Student: The target is a bacterial DUF3850 domain-containing protein: MSKTHHLKTDHDMFRAVIAGKKTCEIRFDDRGFKVGDTLILKETLYTGEEMKGSESMPLIYTGYEHMTKIKHILRGPVYGLMEGWVILSI

The starting nanobody, numbered sequentially, is: QVQLVESGGGLVQAGGSLRLSCAASGSIGRMIFAGWYRQAPGKQREVVATSQPSEPPNYADSVKGRFTISRDNDKNTVDLQMNNLKPEDTADYYCRAVFLDRSRGAADYWGQGTQVTVSS

Folding the sequences together gives this model.
Amino acid sequence: MSKTHHLKTDHDMFRAVIAGKKTCEIRFDDRGFKVGDTLILKETLYTGEEMKGSESMPLIYTGYEHMTKIKHILRGPVYGLMEGWVILSI
Amino acid sequence: QVQLVESGGGLVQAGGSLRLSCAASGSIGRMIFAGWYRQAPGKQREVVATSQPSEPPNYADSVKGRFTISRDNDKNTVDLQMNNLKPEDTADYYCRAVFLDRSRGAADYWGQGTQVTVSS
Repeated sequence: MSKTHHLKTDHDMFRAVIAGKKTCEIRFDDRGFKVGDTLILKETLYTGEEMKGSESMPLIYTGYEHMTKIKHILRGPVYGLMEGWVILSI
Repeated sequence: QVQLVESGGGLVQAGGSLRLSCAASGSIGRMIFAGWYRQAPGKQREVVATSQPSEPPNYADSVKGRFTISRDNDKNTVDLQMNNLKPEDTADYYCRAVFLDRSRGAADYWGQGTQVTVSS
């Protein structure tokens, strides 16, 4: 049975996905991604880097979401991709 | 331009309650985040409670079980119910809200603050 994964997505990356310019997701696989699984990309107001050092930039979701499916998975280590990391084609 | 106006601060004895209210003047877009922050003299501003749609509220450990944040997106208000107040809750309390408008993007607003003093 396929799973649904909810992923925080930086504002600029989310917009690139919506525009059809970005067709992959690079993630540490902490949840067992499989081909055919559904991704719900949840846009965040601040980037992950911005959120790390500031209480003034907490996790805020814009409320925009994008649903897609995993078509292919490239699993590290390979081509400079580290072990535990994946590139998900969407 | 949105302005946030806090009310409900004041002097209260320990063990008492206060309700802080924050209302936005004007409505530009959808409120996607609201929070109450506080700053005691000589200390850094800290988060007290936050609320956003479709997420549970978050509270500082020091206020869990005593404070409750609530948000009304129709009225563009965010309130903080403060029960069992303690002298260490004495601070200036600041409202924050983030609004997202389809054409203008996100805008982050802070109120001017309301003083809460808890006497022993």

Tutor: Every structure and effect here comes from prediction, not measurement.

Student: Could you tell me whether F33H with A106S improves affinity?

Tutor: No, predicted affinity drops sharply. The binder's Phe33 lies against the target's Pro58 and Ile60, and its Ala106 against Leu45. The mutant has no reliable pose. More polar side chains probably suit these greasy partners poorly, though either mutation could be responsible.

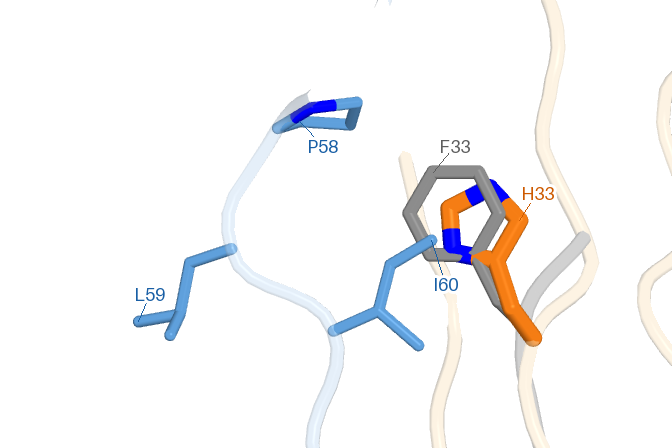
F33H beside the target's Pro58, Leu59 and Ile60, with the old side chain gray, the new one orange and target residues blue. Throughout, dashed lines are the polar contacts of just the one model drawn; the text goes by what most predictions agree on, which may be fewer bonds.

Student: Is binding diminished with E55Q, R96W and L100I?

Tutor: Yes, greatly, in the prediction. The binder's Glu55 forms a salt bridge with the target's Lys42, Arg96 hydrogen-bonds to the target's Tyr46 and Ser56, and Leu100 rests on its Thr62 and Tyr64. With all three replaced, no trustworthy pose emerges to show which matters.

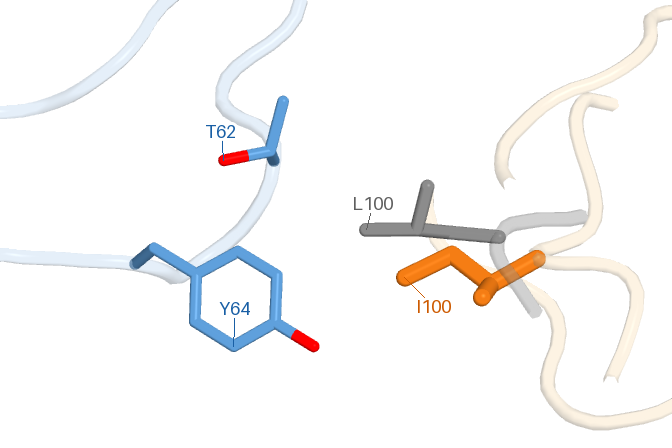
L100I, laid onto the earlier pose, near the target's Thr62 and Tyr64.

Student: Any binding penalty from P53F and S54F?

Tutor: None; the prediction is a bonus. Neither original CDR2 residue makes steady contact. Now Phe53 covers the target's Thr62 and Gly63, and Phe54 its Lys42, Tyr61, Gly63 and Glu65. Glycine leaves backbone exposed, plausibly a good seat for flat rings. The pose shifts, bringing the binder's Arg30 onto the target's Gly63 and Tyr64 but breaking the salt bridge to Lys42. This becomes the best design so far.

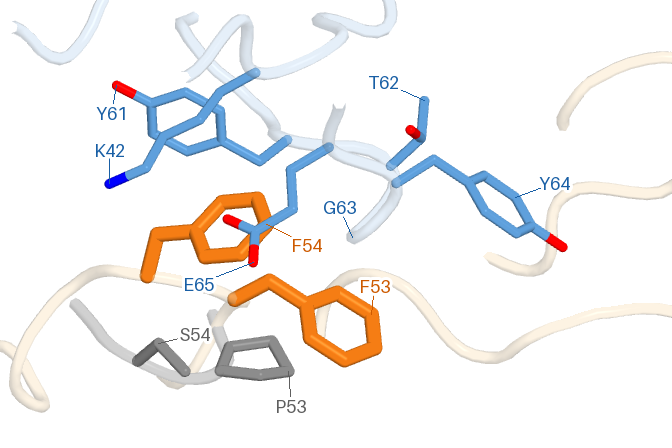
S54F and P53F beside the target's Lys42, Tyr61, Thr62, Gly63 and Glu65.

Student: Can I order F53S with F54W without worrying about losing binding?

Tutor: No, binding is expected to drop. Trp54 keeps the old ring's target partners and adds Tyr64, but Ser53 gives up the target's Thr62 and Gly63 and only grazes Tyr61. The binder's Arg30 also leaves the target's Gly63 and Tyr64. One larger ring apparently can't replace two.

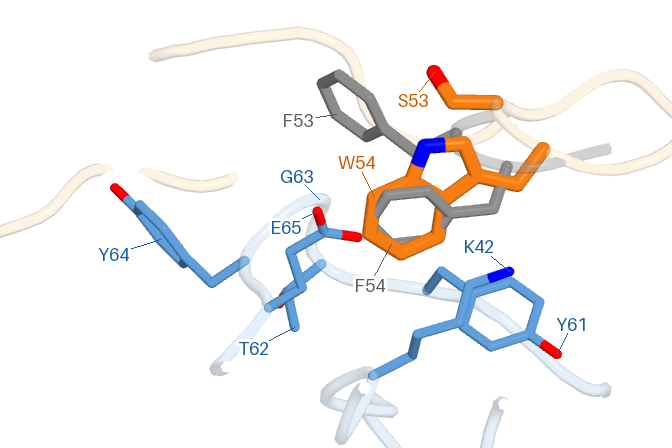
F54W and F53S beside the target's Lys42, Tyr61, Thr62, Gly63 and Tyr64.

Student: Do F54Y and E55F improve affinity?

Tutor: No, predicted affinity falls. Tyr54 adds hydrogen bonds to the target's Glu65 and Gly63 backbone, and Phe55 reaches its Leu59 as well as Tyr61. However, the binder's Arg30 loses its hydrogen bonds to the target backbone at Thr62 and Gly63, which may outweigh those gains.

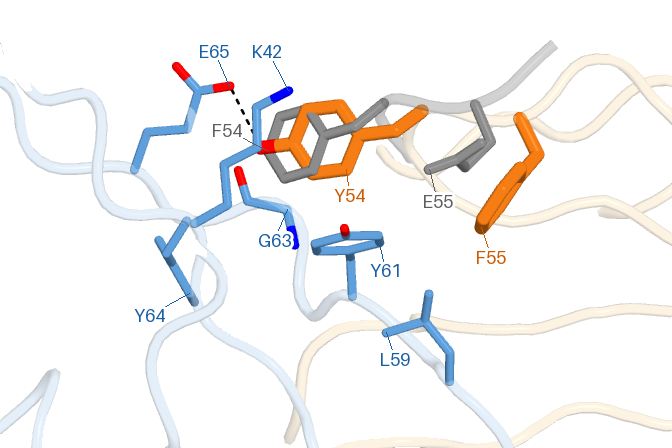
F54Y and E55F beside the target's Leu59, Tyr61, Gly63 and Glu65.

Student: Is binding diminished in the E55Q, R104H, G105R mutant?

Tutor: No, it is predicted to be enhanced. Arg104 in CDR3 has no steady partner, whereas His104 nestles against the target's His11 and Leu45, hydrogen-bonding to His11 and the Leu45 backbone. Gln55 stays on the target's Tyr61, and position 105 remains unengaged. The binder's Arg102 loses a salt bridge to the target's Glu43, but also escapes its like-charged Arg15. The compact, polar histidine ring is the likeliest contributor, though it isn't tested alone. All three mutations join the best design so far.

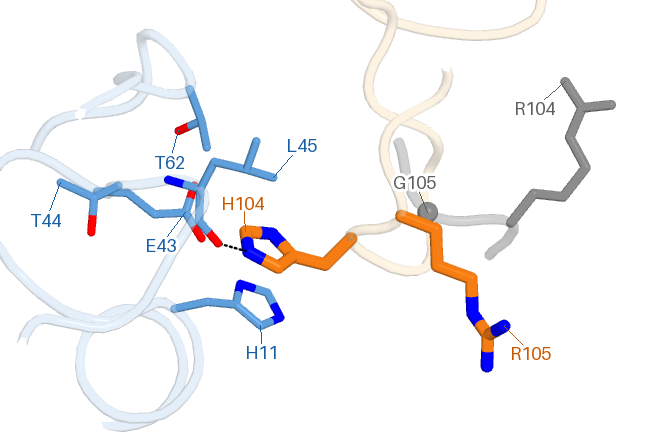
R104H and G105R near the target's His11 and Leu45, with the old binder laid onto the new pose.

Student: Any penalty from R30G, F53W, F54I and L100S?

Tutor: Yes, a heavy predicted one. The binder's Arg30, Phe53, Phe54 and Leu100 together cover the target from Tyr61 to Glu65, and the mutant finds no dependable pose. Glycine and serine remove much of that covering bulk, a possible cause, but both rings change too.

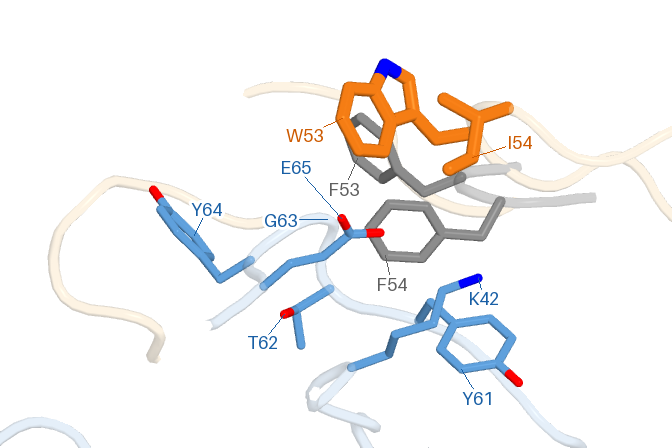
F54I and F53W near the target's Lys42, Tyr61, Thr62, Gly63 and Glu65.

Student: Can I safely order F33W, Q52M, F53Y and A106D?

Tutor: No, binding is expected to fall steeply. The binder's Gln52 hydrogen-bonds to the target backbone at Leu59 and Tyr61; Met52 merely leans on Leu59 and Ile60. Asp106 puts a charge against the target's hydrophobic Leu45. Trp33 keeps the target's Ile60, while Tyr53 loses its Tyr61. The missing bonds and misplaced charge are both plausible causes.

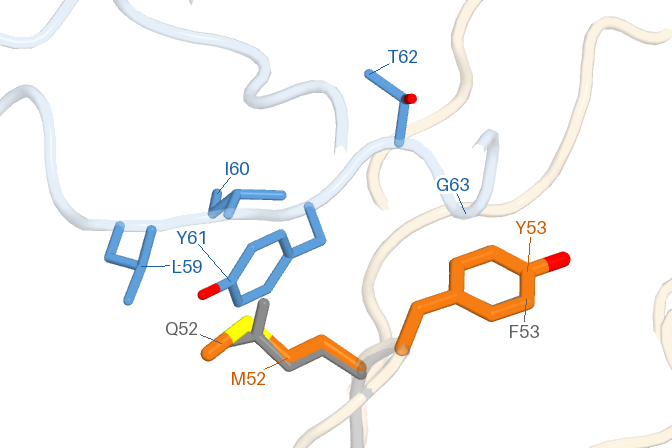
F53Y and Q52M beside the target's Leu59, Ile60, Tyr61, Thr62 and Gly63.

Student: Would I32V with F33L improve affinity?

Tutor: No, predicted affinity is about steady. In CDR1, Val32 keeps the target's Ile60 and Thr62 but no longer reaches Leu45, and Leu33 only brushes the Ile60 that Phe33 rests on. Smaller hydrophobic residues seem tolerated here, but the best design so far is unchanged.

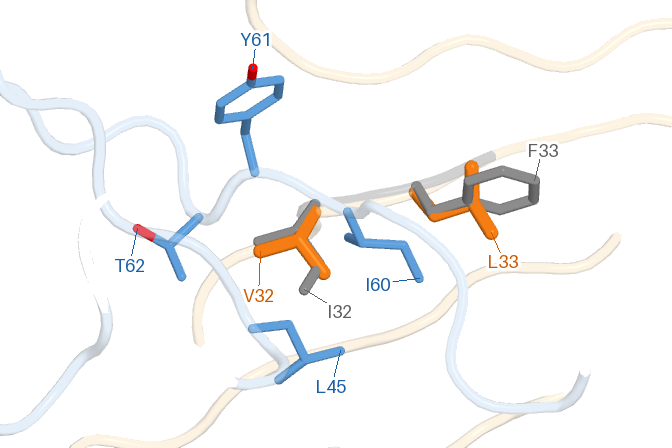
I32V and F33L beside the target's Leu45, Ile60 and Thr62.

Student: Is binding diminished by I32V, S103R and A107S?

Tutor: No, it is essentially undiminished in the prediction. Val32 again lets go of the target's Leu45, which the binder's Leu100 now picks up. Positions 103 and 107 make no steady contact before or after, probably why they accept changes. These mutations aren't kept.

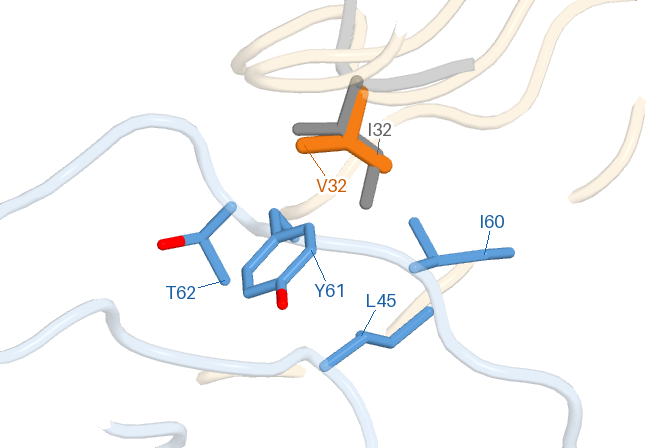
I32V beside the target's Leu45, Ile60 and Thr62.

Student: Any penalty from R30L, I32Y, Q52W and F53Q?

Tutor: Yes, a large one is predicted, with no credible pose. The binder's Arg30 and Gln52 both hydrogen-bond to target backbone, Ile32 sits among the target's Leu45, Ile60 and Thr62, and Phe53 covers its Tyr61 to Gly63. Bulky rings at 32 and 52 may crowd this stretch, but I can't separate the four mutations.

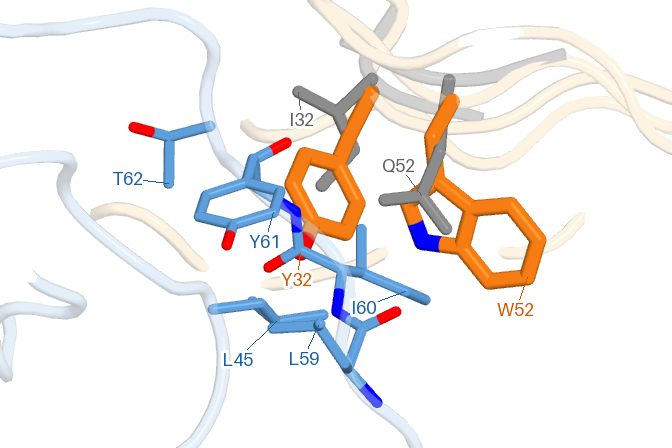
Q52W and I32Y, laid onto the earlier pose, near the target's Leu45, Leu59, Ile60, Tyr61 and Thr62.

Student: Can I order R30K, F53R and F54Y without losing binding?

Tutor: No, the prediction is far weaker binding and no settled pose. The three original binder residues surround the target's Gly63. Lys30 keeps the charge, and Tyr54 gives a pose in an earlier mutant, so I suspect the charged Arg53 replacing a hydrophobic ring, without proof.

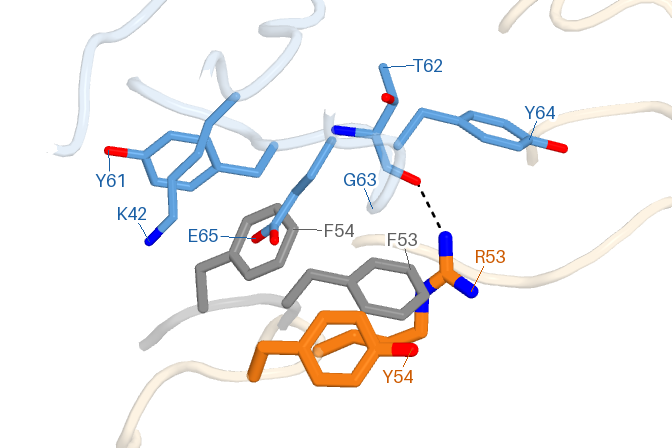
F54Y and F53R near the target's Lys42, Tyr61, Thr62, Gly63 and Glu65.

Student: Could you tell me whether F33Y, F53L and L100Q improve affinity?

Tutor: No, predicted affinity plunges, and the placement becomes uncertain. The binder's Phe33 rests on the target's Ile60, while Phe53 and Leu100 both meet its Thr62. Losing a flat ring and making two contacts more polar could each weaken that packing.

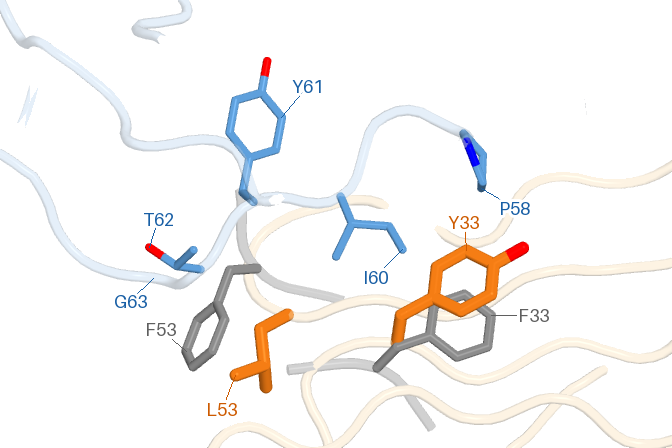
F53L and F33Y near the target's Ile60, Tyr61, Thr62 and Gly63.

Student: Is binding diminished with R30Y, I32V, F33L and A107S?

Tutor: No, predicted binding is enhanced. Tyr30 preserves Arg30's hydrogen bond to the target's Thr62 backbone and lies against Thr62 and Tyr64, giving up Gly63. Val32 and Leu33 touch the target's Ile60, the binder's Leu100 takes over the target's Leu45, and Ser107 stays unengaged. The other three mutations appear in roughly neutral mutants, which points to R30Y, though the combination may matter. This is now the best design so far.

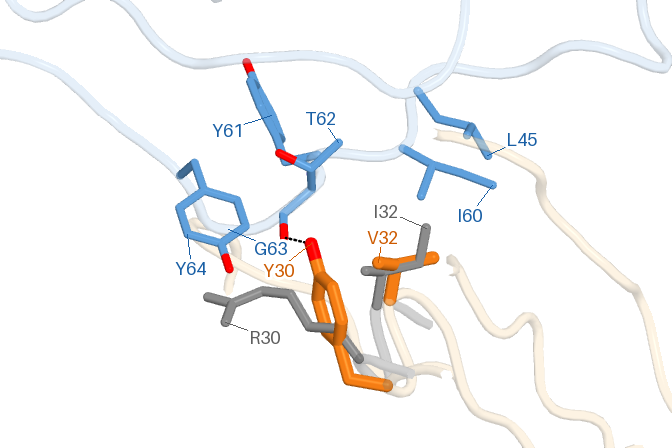
I32V and R30Y beside the target's Leu45, Ile60, Thr62, Gly63 and Tyr64.

Student: Any penalty from Y30I and F53P?

Tutor: Yes, a severe predicted penalty, without a reliable pose. Ile30 has no hydroxyl or ring to offer the target's Thr62 and Tyr64, and Pro53 removes the ring over its Tyr61 to Gly63. The starting design has a pose with Pro53, so proline alone may not explain this.

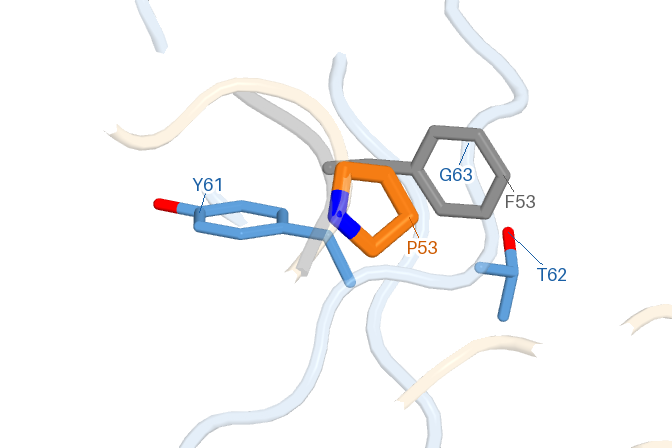
F53P, laid onto the earlier pose, near the target's Tyr61, Thr62 and Gly63.

Student: Can I order L100M with A106Y and keep binding?

Tutor: No, binding is expected to drop drastically. The binder's Leu100 and Ala106 both meet the target's Leu45, with Leu100 also on Thr62. Tyrosine may be too large for alanine's place, but with no convincing pose, methionine can't be cleared.

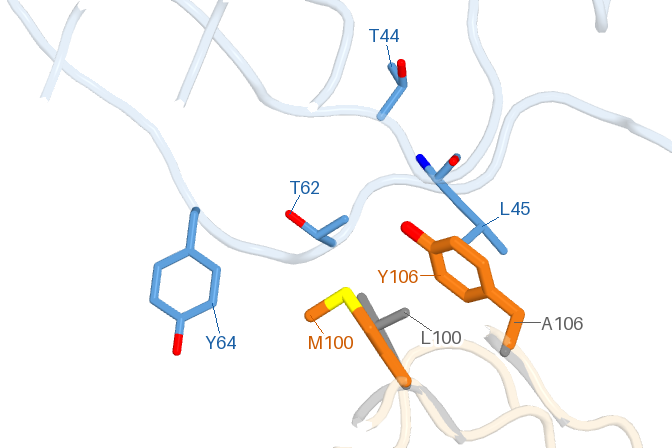
A106Y and L100M, laid onto the earlier pose, near the target's Leu45 and Thr62.

Student: Which design comes out best overall?

Tutor: The one carrying R30Y, I32V, F33L, P53F, S54F, E55Q, R104H, G105R and A107S. It has a confident modelled interface and is predicted to bind far better than the start: QVQLVESGGGLVQAGGSLRLSCAASGSIGYMVLAGWYRQAPGKQREVVATSQFFQPPNYADSVKGRFTISRDNDKNTVDLQMNNLKPEDTADYYCRAVFLDRSHRASDYWGQGTQVTVSS

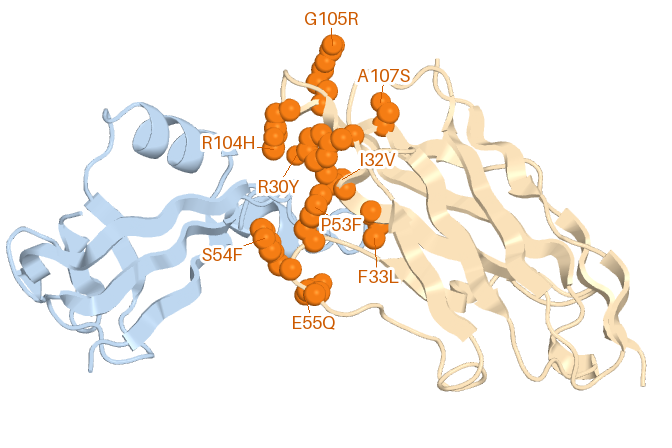
The final complex, with the target pale blue, the binder pale orange and side chains that differ from the start as orange spheres.

Student: So what does this target want from a binder?

Tutor: The predictions favor covering its Leu59 to Glu65 stretch while hydrogen-bonding to the exposed backbone. On the binder, that means phenylalanines at 53 and 54 around the target's Gly63, Gln52 for backbone bonds, and tyrosine at 30 to bond and pack at the target's Thr62.

They also favor modest hydrophobic side chains at binder positions 32, 33, 100 and 106, facing the target's Ile60, Thr62 and Leu45, and histidine at 104 against its His11. The salt bridges to the target's Lys42 and Glu43 appear dispensable, and binder positions 103, 105 and 107 look permissive.

Avoid removing the ring at 53, sacrificing backbone hydrogen bonds, or putting polar or bulky groups at 100 and 106. These warnings all come from combined mutations, so each single residue's role remains an inference.